Biochemist: The target is a DUF3006 domain-containing protein from Bacillota: MMESAVIDRIVDGRIAVLLVGEKQEQFLFPLEDLPKGAKEGSWLLVRIEEKKLLAAKLDEAKLAEAKKRIEAKLDRLRRRGRD

The starting design is a 94-residue minibinder: GVEVDLSQITFPDFDPSAGVGVSVYEEGGERLVQVVIFYPNYSFLTLAEGVVRDGRAVILDADLVPREQLSPEERELLREFYESPPDEPIRIIQ

Computed backbone of the complex, before any changes:
């Protein structure tokens, strides 16, 4: 019913570019149609039919998980001392 | 050397002008690989990690990193990573 999505970028503070589903298909929606607090890097659960956004909510657990993975990867880069 | 096949990292609109940095290192008897991909037209970059098997990188995990969430120190860390030559020959396949 709902698909996983991430906000790739927000153009002019008005249009959110979403990467949706396993294929990371690009969709554009007005930022005002997204849940309050949505920003670049936000994970969402969305329902899209015929290119229309029917539902969207923040996936805060997935955002927290992604942040942990990213921080771990950055820490590994720091620890390796690559010039 | 190590062969890195970027098709293992599934993102739409992969930009052929993207900058790719690769590091290979050893930990606990394993050869590990880190990959950073910079996209000139996107507000994020890719951080990926994996293992080396039979001279090839097997990517196990990749994350989108929004540039705005990086501290100045983190941006410099990634720039230095990209600009540093790898310790061994790397072949990028797209």
């Amino acid at each position: 019913m709902m698909e996983s999505a991430v906000i790739d970028r927000i153009v002019d503070g008005r249009i959110a570019v979403l990467l949706v589903g396993e294929k990371q298909e690009q969709f554009l929606f007005p930022l005002e149609d997204l849940p309050k607090g949505a920003k670049e890097g936000s994970w969402l659960l969305v329902r899209i039919e015929e290119k229309k956004l029917l539902a969207a909510k923040l996936d805060e657990a997935k955002l927290a998980e992604a942040k942990k993975r990213i921080e771990a990867k950055l820490d590994r880069l720091r620890r390796r001392g690559r010039d | 050397g190590v062969e890195v096949d970027l098709s293992q990292i599934t993102f739409p609109d992969f930009d052929p002008s993207a900058g790719v940095g690769v590091s290979v290192y050893e930990e606990g008897g394993e050869r590990l690989v880190q990959v950073v991909i910079f996209y000139p037209n996107y507000s994020f970059l890719t951080l990926a990690e994996g293992v080396v098997r039979d001279g090839r990188a097997v990517i196990l995990d990749a994350d989108l990193v929004p540039r705005e969430q990086l501290s100045p120190e983190e941006r410099e860390l990634l720039r230095e990573f990209y600009e540093s030559p790898p310790d061994e020959p790397i072949r990028i396949i797209q």

Where do they meet?

Structural biologist: The target offers a strand surface around V6, D8 and L19, and a helical stretch where I70, L74 and L77 lie among the basic R69, K73, R76 and R78. All structures and binding effects here come from computation and await experimental testing.

Biochemist: The first variant makes the binder substitutions D63→N, E80→L and F81→Y. What do the original residues touch?

Structural biologist: Strand residue D63 forms salt bridges with target R69 and K73. In the helix, F81 meets target L77 and R82, while E80 has no lasting partner. Predicted binding is reduced, and the complex cannot be placed reliably. Losing the aspartate's charge may contribute.

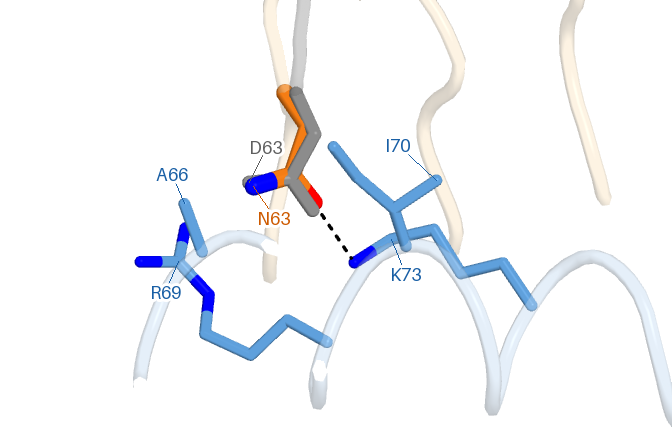
D63→N near target R69 and K73, with the old side chain gray, the new one orange and target residues blue. Dashes in these pictures mark polar contacts in a single prediction; some don't hold up in repeat predictions, and the text doesn't count them.

Biochemist: What about P12→Y, in a loop resting against target L19 and Q24?

Structural biologist: Computed binding goes down sharply, again with no trustworthy pose. Tyrosine may be too bulky, or the loop may need proline's rigidity.

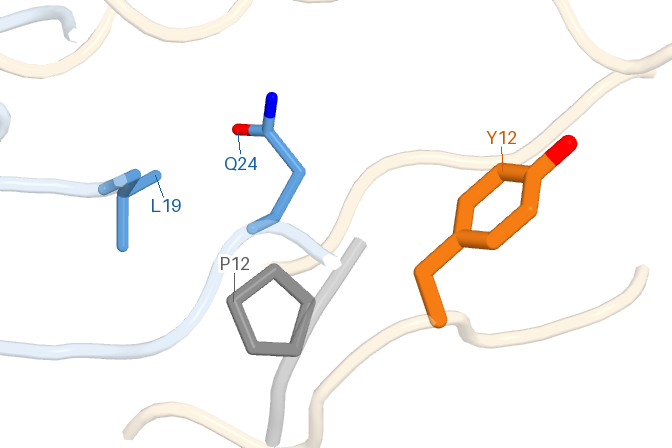
P12→Y laid onto the earlier design's pose, beside target L19 and Q24.

Biochemist: And F44→I? That strand phenylalanine lies against target D8 and L19.

Structural biologist: Predicted binding is greatly improved, making this the baseline. I44 contacts target V6 and D8 and hydrogen-bonds to D8 through its backbone, while binder N41 gains a backbone hydrogen bond to target R9. A smaller, strand-favoring side chain probably lets this segment settle closer.

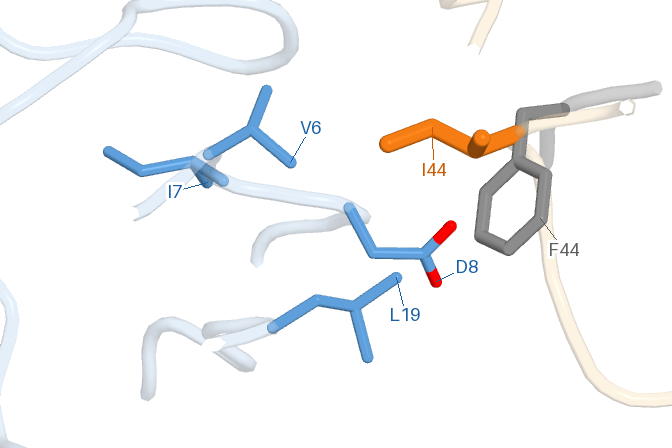
F44→I with target V6, D8 and L19.

Biochemist: How do Y42→S, P66→F and E74→D fare together?

Structural biologist: Loop residue Y42 covers target D8 and L19 and hydrogen-bonds to Q26. P66 touches target G41, and helical E74 meets target L74 and R78. The set is predicted to weaken binding greatly. F66 reaches target V6 through D8, but S42 leaves L19, and binder N41 and S43 lose backbone hydrogen bonds, suggesting a disturbed loop.

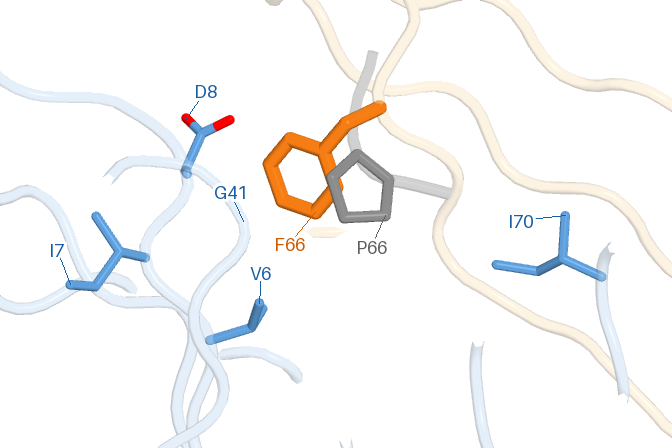
P66→F with target V6, I7, D8 and G41.

Biochemist: Take S23→E, I44→T and F81→Y. Strand residue S23 only grazes target R80, I44 contacts V6 and D8, and F81 meets target L77 and R80.

Structural biologist: Computed binding drops steeply. T44 hydrogen-bonds to D8 but gives up the V6 contact, and Y81 loses R80. Threonine is branched like isoleucine but polar, so lost hydrophobic contact is a plausible, though unisolated, cause.

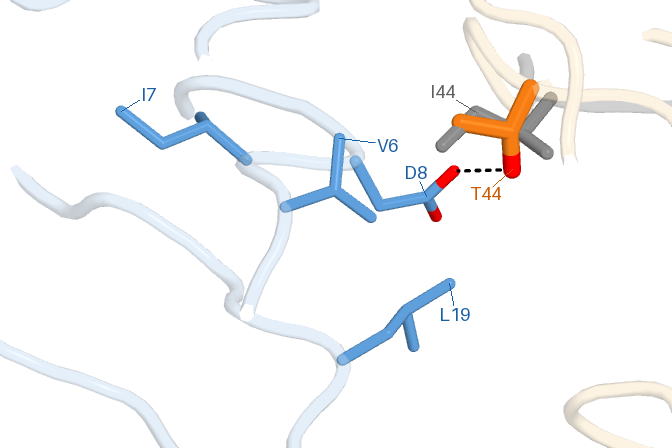
I44→T with target V6, D8 and L19.

Biochemist: Consider E49→F, A62→K and E74→R. Strand residue E49 pairs with target R76, A62 brushes R69 and K73, and E74 pairs with R78.

Structural biologist: Predicted binding is much reduced. F49 cannot keep its salt bridge, and K62 finds no stable partner. R74 pairs with target E71 and D75 but sits near R78. Adding positive charge against this basic helix is probably unfavorable.

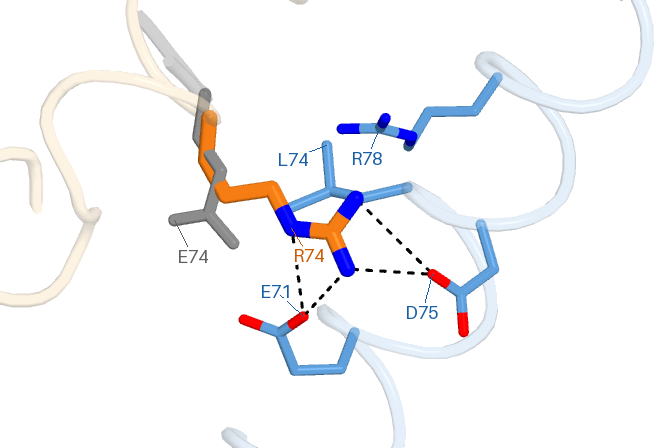
E74→R with target E71, L74, D75 and R78.

Biochemist: What happens with Q69→W? That loop glutamine hydrogen-bonds to the backbone of target G41.

Structural biologist: It is predicted to diminish binding greatly. Tryptophan spreads across target G41, L63, A66, K67 and I70, but the hydrogen bond disappears, as do salt bridges from binder D61 and E73. The extra surface apparently cannot repay those losses.

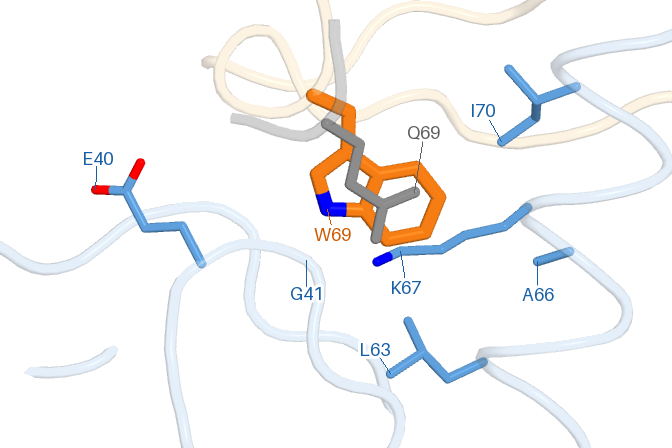
Q69→W with target G41, L63, A66, K67 and I70.

Biochemist: And Y42→L with E68→S? Y42 contacts target D8, L19 and Q26, while loop residue E68 sits near target E40.

Structural biologist: Computed binding goes up, and both enter the baseline. L42 keeps D8 and L19 while releasing Q26. S68 removes a like-charge pairing and hydrogen-bonds to E40's backbone. Either could explain the gain.

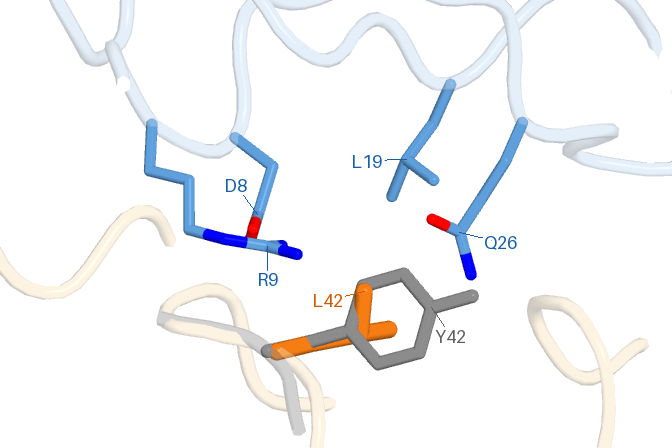
Y42→L with target D8, L19 and Q26.

Biochemist: What of Q69→N, L78→E and F81→Y? Q69 bonds to target G41, while the binder's helical L78 and F81 lie against target L74 and L77, respectively.

Structural biologist: Predicted binding is strongly reduced. The shorter N69 loses the hydrogen bond, E78 leaves target L74, and Y81 only skims target L77. All three losses could matter.

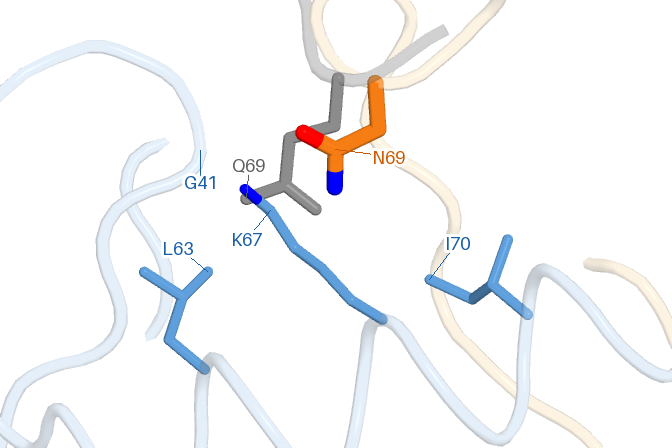
Q69→N with target G41 and K67.

Biochemist: Next is Q34→F with N41→E. Strand residue Q34 touches target L77, and N41 bonds through its backbone to R9.

Structural biologist: Predicted binding is essentially unchanged. F34 adds contact with target R76 and R80, while other contacts come and go. E41 retains the R9 bond, which needs no particular side chain.

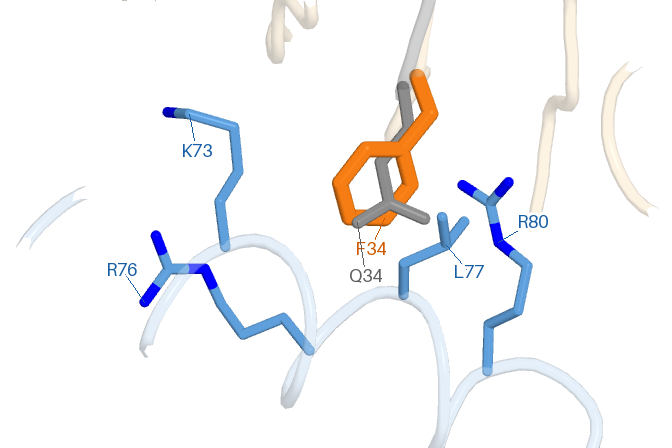
Q34→F with target R76, L77 and R80.

Biochemist: And S68→N alone, where serine hydrogen-bonds to the backbone of target E40?

Structural biologist: Computed binding holds about level, so the baseline keeps serine. Asparagine makes the same bond, suggesting that either small, neutral polar residue serves.

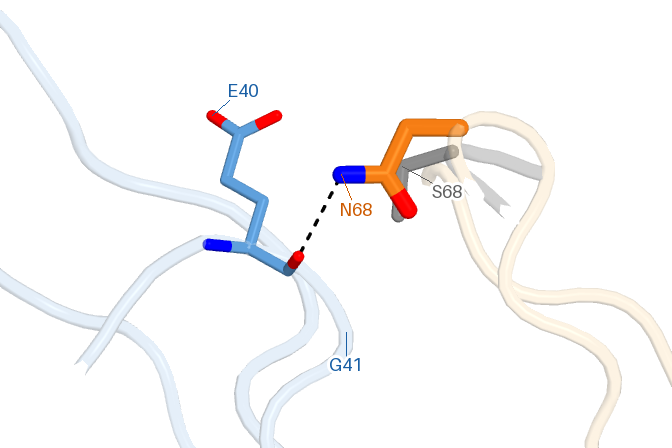
S68→N with target E40 and G41.

Biochemist: How about Y25→E, A62→I and E73→K? Strand residue Y25 hydrogen-bonds to target R80, A62 grazes R69, and helical E73 pairs with R78.

Structural biologist: They are predicted to weaken binding. E25 gains a salt bridge to R80 and I62 a backbone hydrogen bond to R69, but the binder's new lysine has no regular partner. That charge reversal may outweigh the gains.

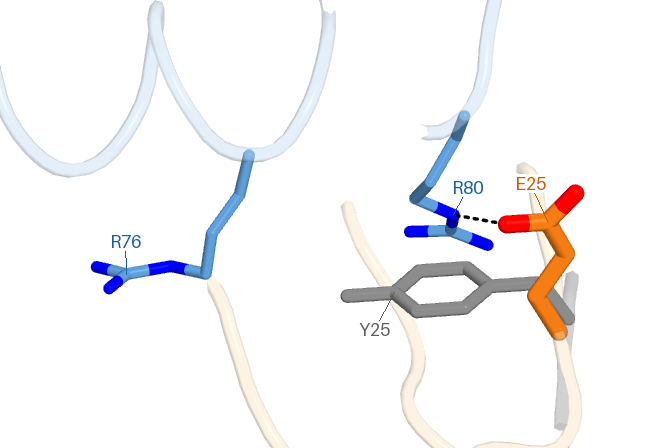
Y25→E with target R76 and R80.

Biochemist: What does L42→R do, given that leucine contacts target D8 and L19?

Structural biologist: Predicted binding is reduced. Arginine forms a salt bridge with D8, but leaves L19 and approaches the like-charged target R9, and the loop's hydrogen bonds rearrange. Leucine seems better suited to these mixed surroundings.

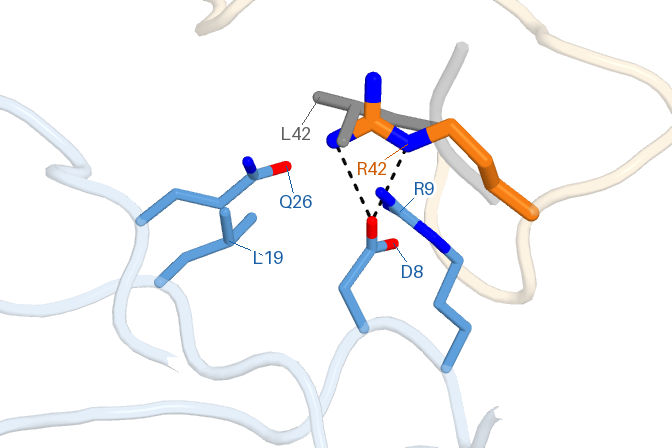
L42→R with target D8, R9 and L19.

Biochemist: Take Y25→W, L64→E and E74→D. Y25 meets target R80, strand residue L64 touches Q24, and E74 lies between target E71 and R78.

Structural biologist: Computed binding goes down. W25 adds contact with R76 but loses the R80 hydrogen bond, E64 trades packing for a hydrogen bond to Q24, and D74 keeps glutamate's partners. The contacts reveal no clear cause.

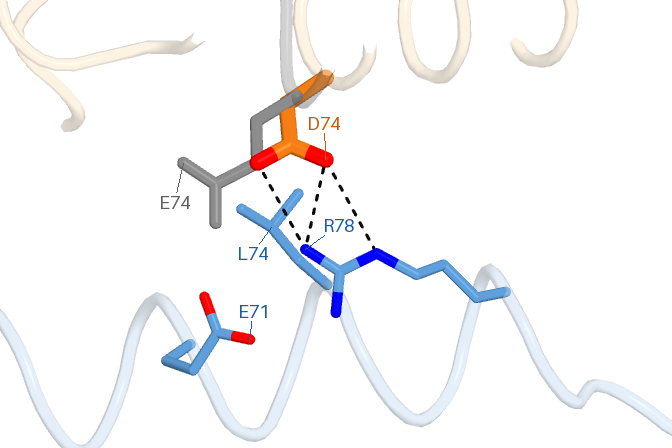
E74→D with target E71, L74 and R78.

Biochemist: And Y25→Q, L42→P and L70→K? Y25 meets target R80, L42 covers D8 and L19, and loop residue L70 skims target L74.

Structural biologist: Predicted binding falls a long way. Q25 bonds to the backbone of R76, and K70 has no steady partner. P42 loses L19, and binder N41 and S43 lose backbone hydrogen bonds, so proline may distort that loop.

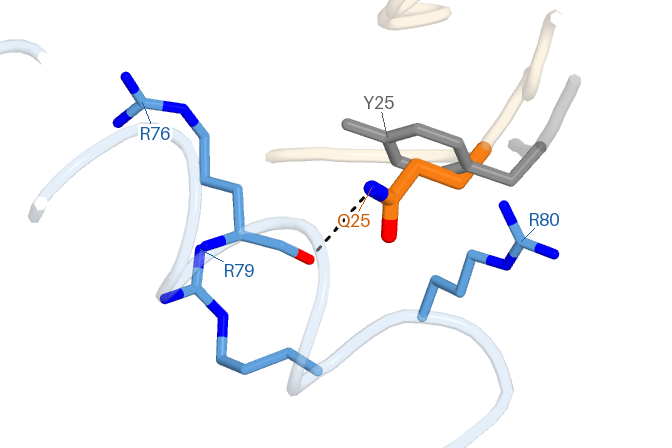
Y25→Q with target R76 and R80.

Biochemist: Consider Y25→V, L47→A and L77→Y. Y25 meets target R80, strand residue L47 contacts target K73 and L77, and the binder's helical L77 faces target L77 and R78.

Structural biologist: The set is predicted to diminish binding. V25 still touches R80 and Y77 adds a hydrogen bond to the backbone of target L77, but A47 hardly reaches the helix. The gap left by leucine may be the cost.

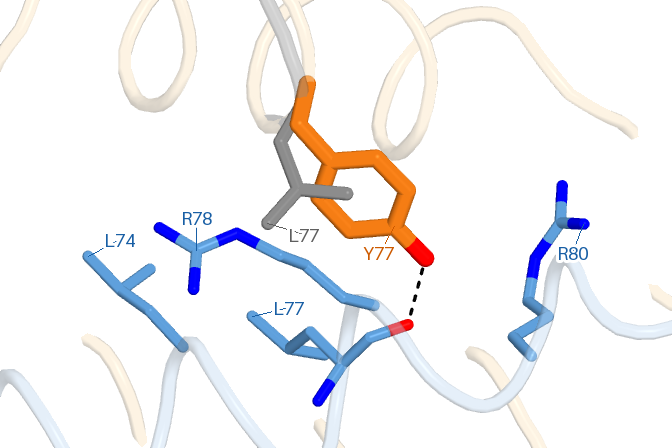
L77→Y with target L77 and R78.

Biochemist: What about F11→M, S68→N and E74→N? Loop residue F11 brushes target K23 and Q24, S68 bonds to E40, and E74 pairs with R78 near target E71.

Structural biologist: Predicted binding is improved, and all three join the baseline. M11 remains peripheral, and N68 now only grazes E40. N74 keeps target L74 and hydrogen-bonds to R78, with no charge to repel E71. S68→N alone has little effect, so that relief is plausible, but M11 could contribute too.

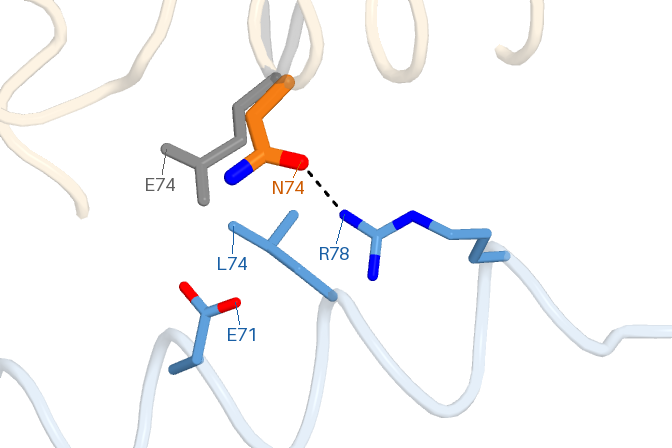
E74→N with target E71, L74 and R78.

Biochemist: And A62→Q, where alanine lightly touches target R69 and K73?

Structural biologist: Computed binding stays about the same, and alanine remains. Q62 makes a backbone hydrogen bond to R69, but its longer side chain seems to add little.

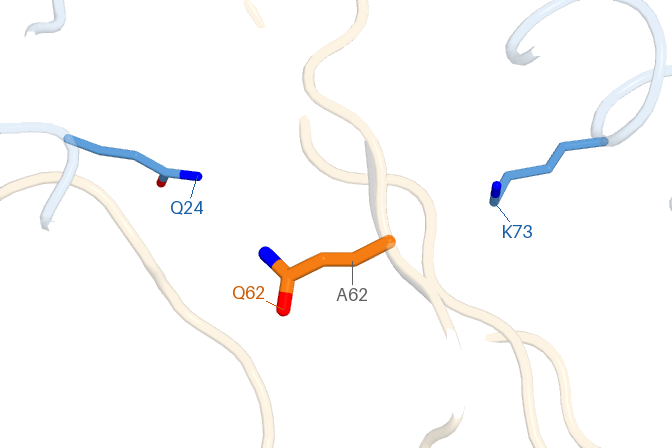
A62→Q with target Q24 and K73.

Biochemist: How do V65→Y and E73→L fare? Strand residue V65 rests on target I70, and E73 now has no consistent partner.

Structural biologist: Predicted binding is greatly reduced. Y65 extends to target A66 and K67, while L73 stays unengaged. Tyrosine may crowd the helix, or the lost negative charge may matter; the contacts do not decide.

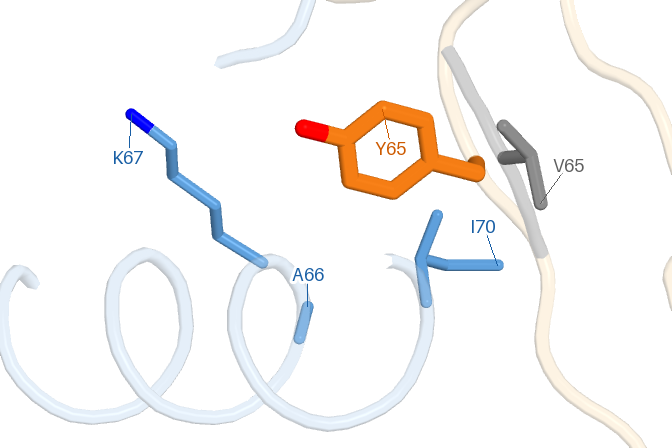
V65→Y with target A66, K67 and I70.

Biochemist: Which design comes out best overall?

Structural biologist: The one carrying F11→M, Y42→L, F44→I, E68→N and E74→N. It has a confidently modeled interface and is predicted to bind far more strongly than the start: GVEVDLSQITMPDFDPSAGVGVSVYEEGGERLVQVVIFYPNLSILTLAEGVVRDGRAVILDADLVPRNQLSPENRELLREFYESPPDEPIRIIQ

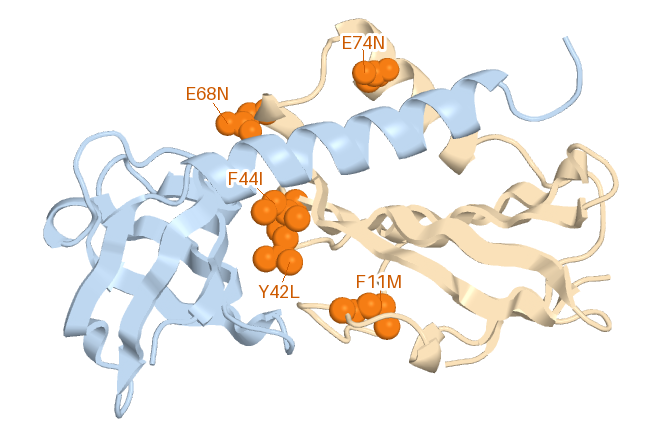
The final complex, with the target pale blue, the binder pale orange and side chains that differ from the start as orange spheres.

Biochemist: So what does this target want from a binder?

Structural biologist: On the strand surface, the predictions favor aliphatic side chains at binder positions 42 and 44, most clearly I44 against target V6, D8 and L19, with backbone hydrogen bonds to D8 and R9. They also favor keeping binder P12 beside L19, and Q69 bonded to target G41.

Along the helix, the evidence comes mostly from combined substitutions. It favors hydrophobic binder residues L47, V65, L78 and F81 against target I70, L74 and L77, with acidic E49, D61 and D63 facing target R69, K73 and R76. Neutral polar residues appear to suit binder positions 68 and 74, near target E40 and E71.

The predictions argue against large aromatics at binder positions 12 and 69, arginine at 42 and, less directly, added positive charge facing the helix. An extra contact or salt bridge is rarely favored when it displaces an existing interaction.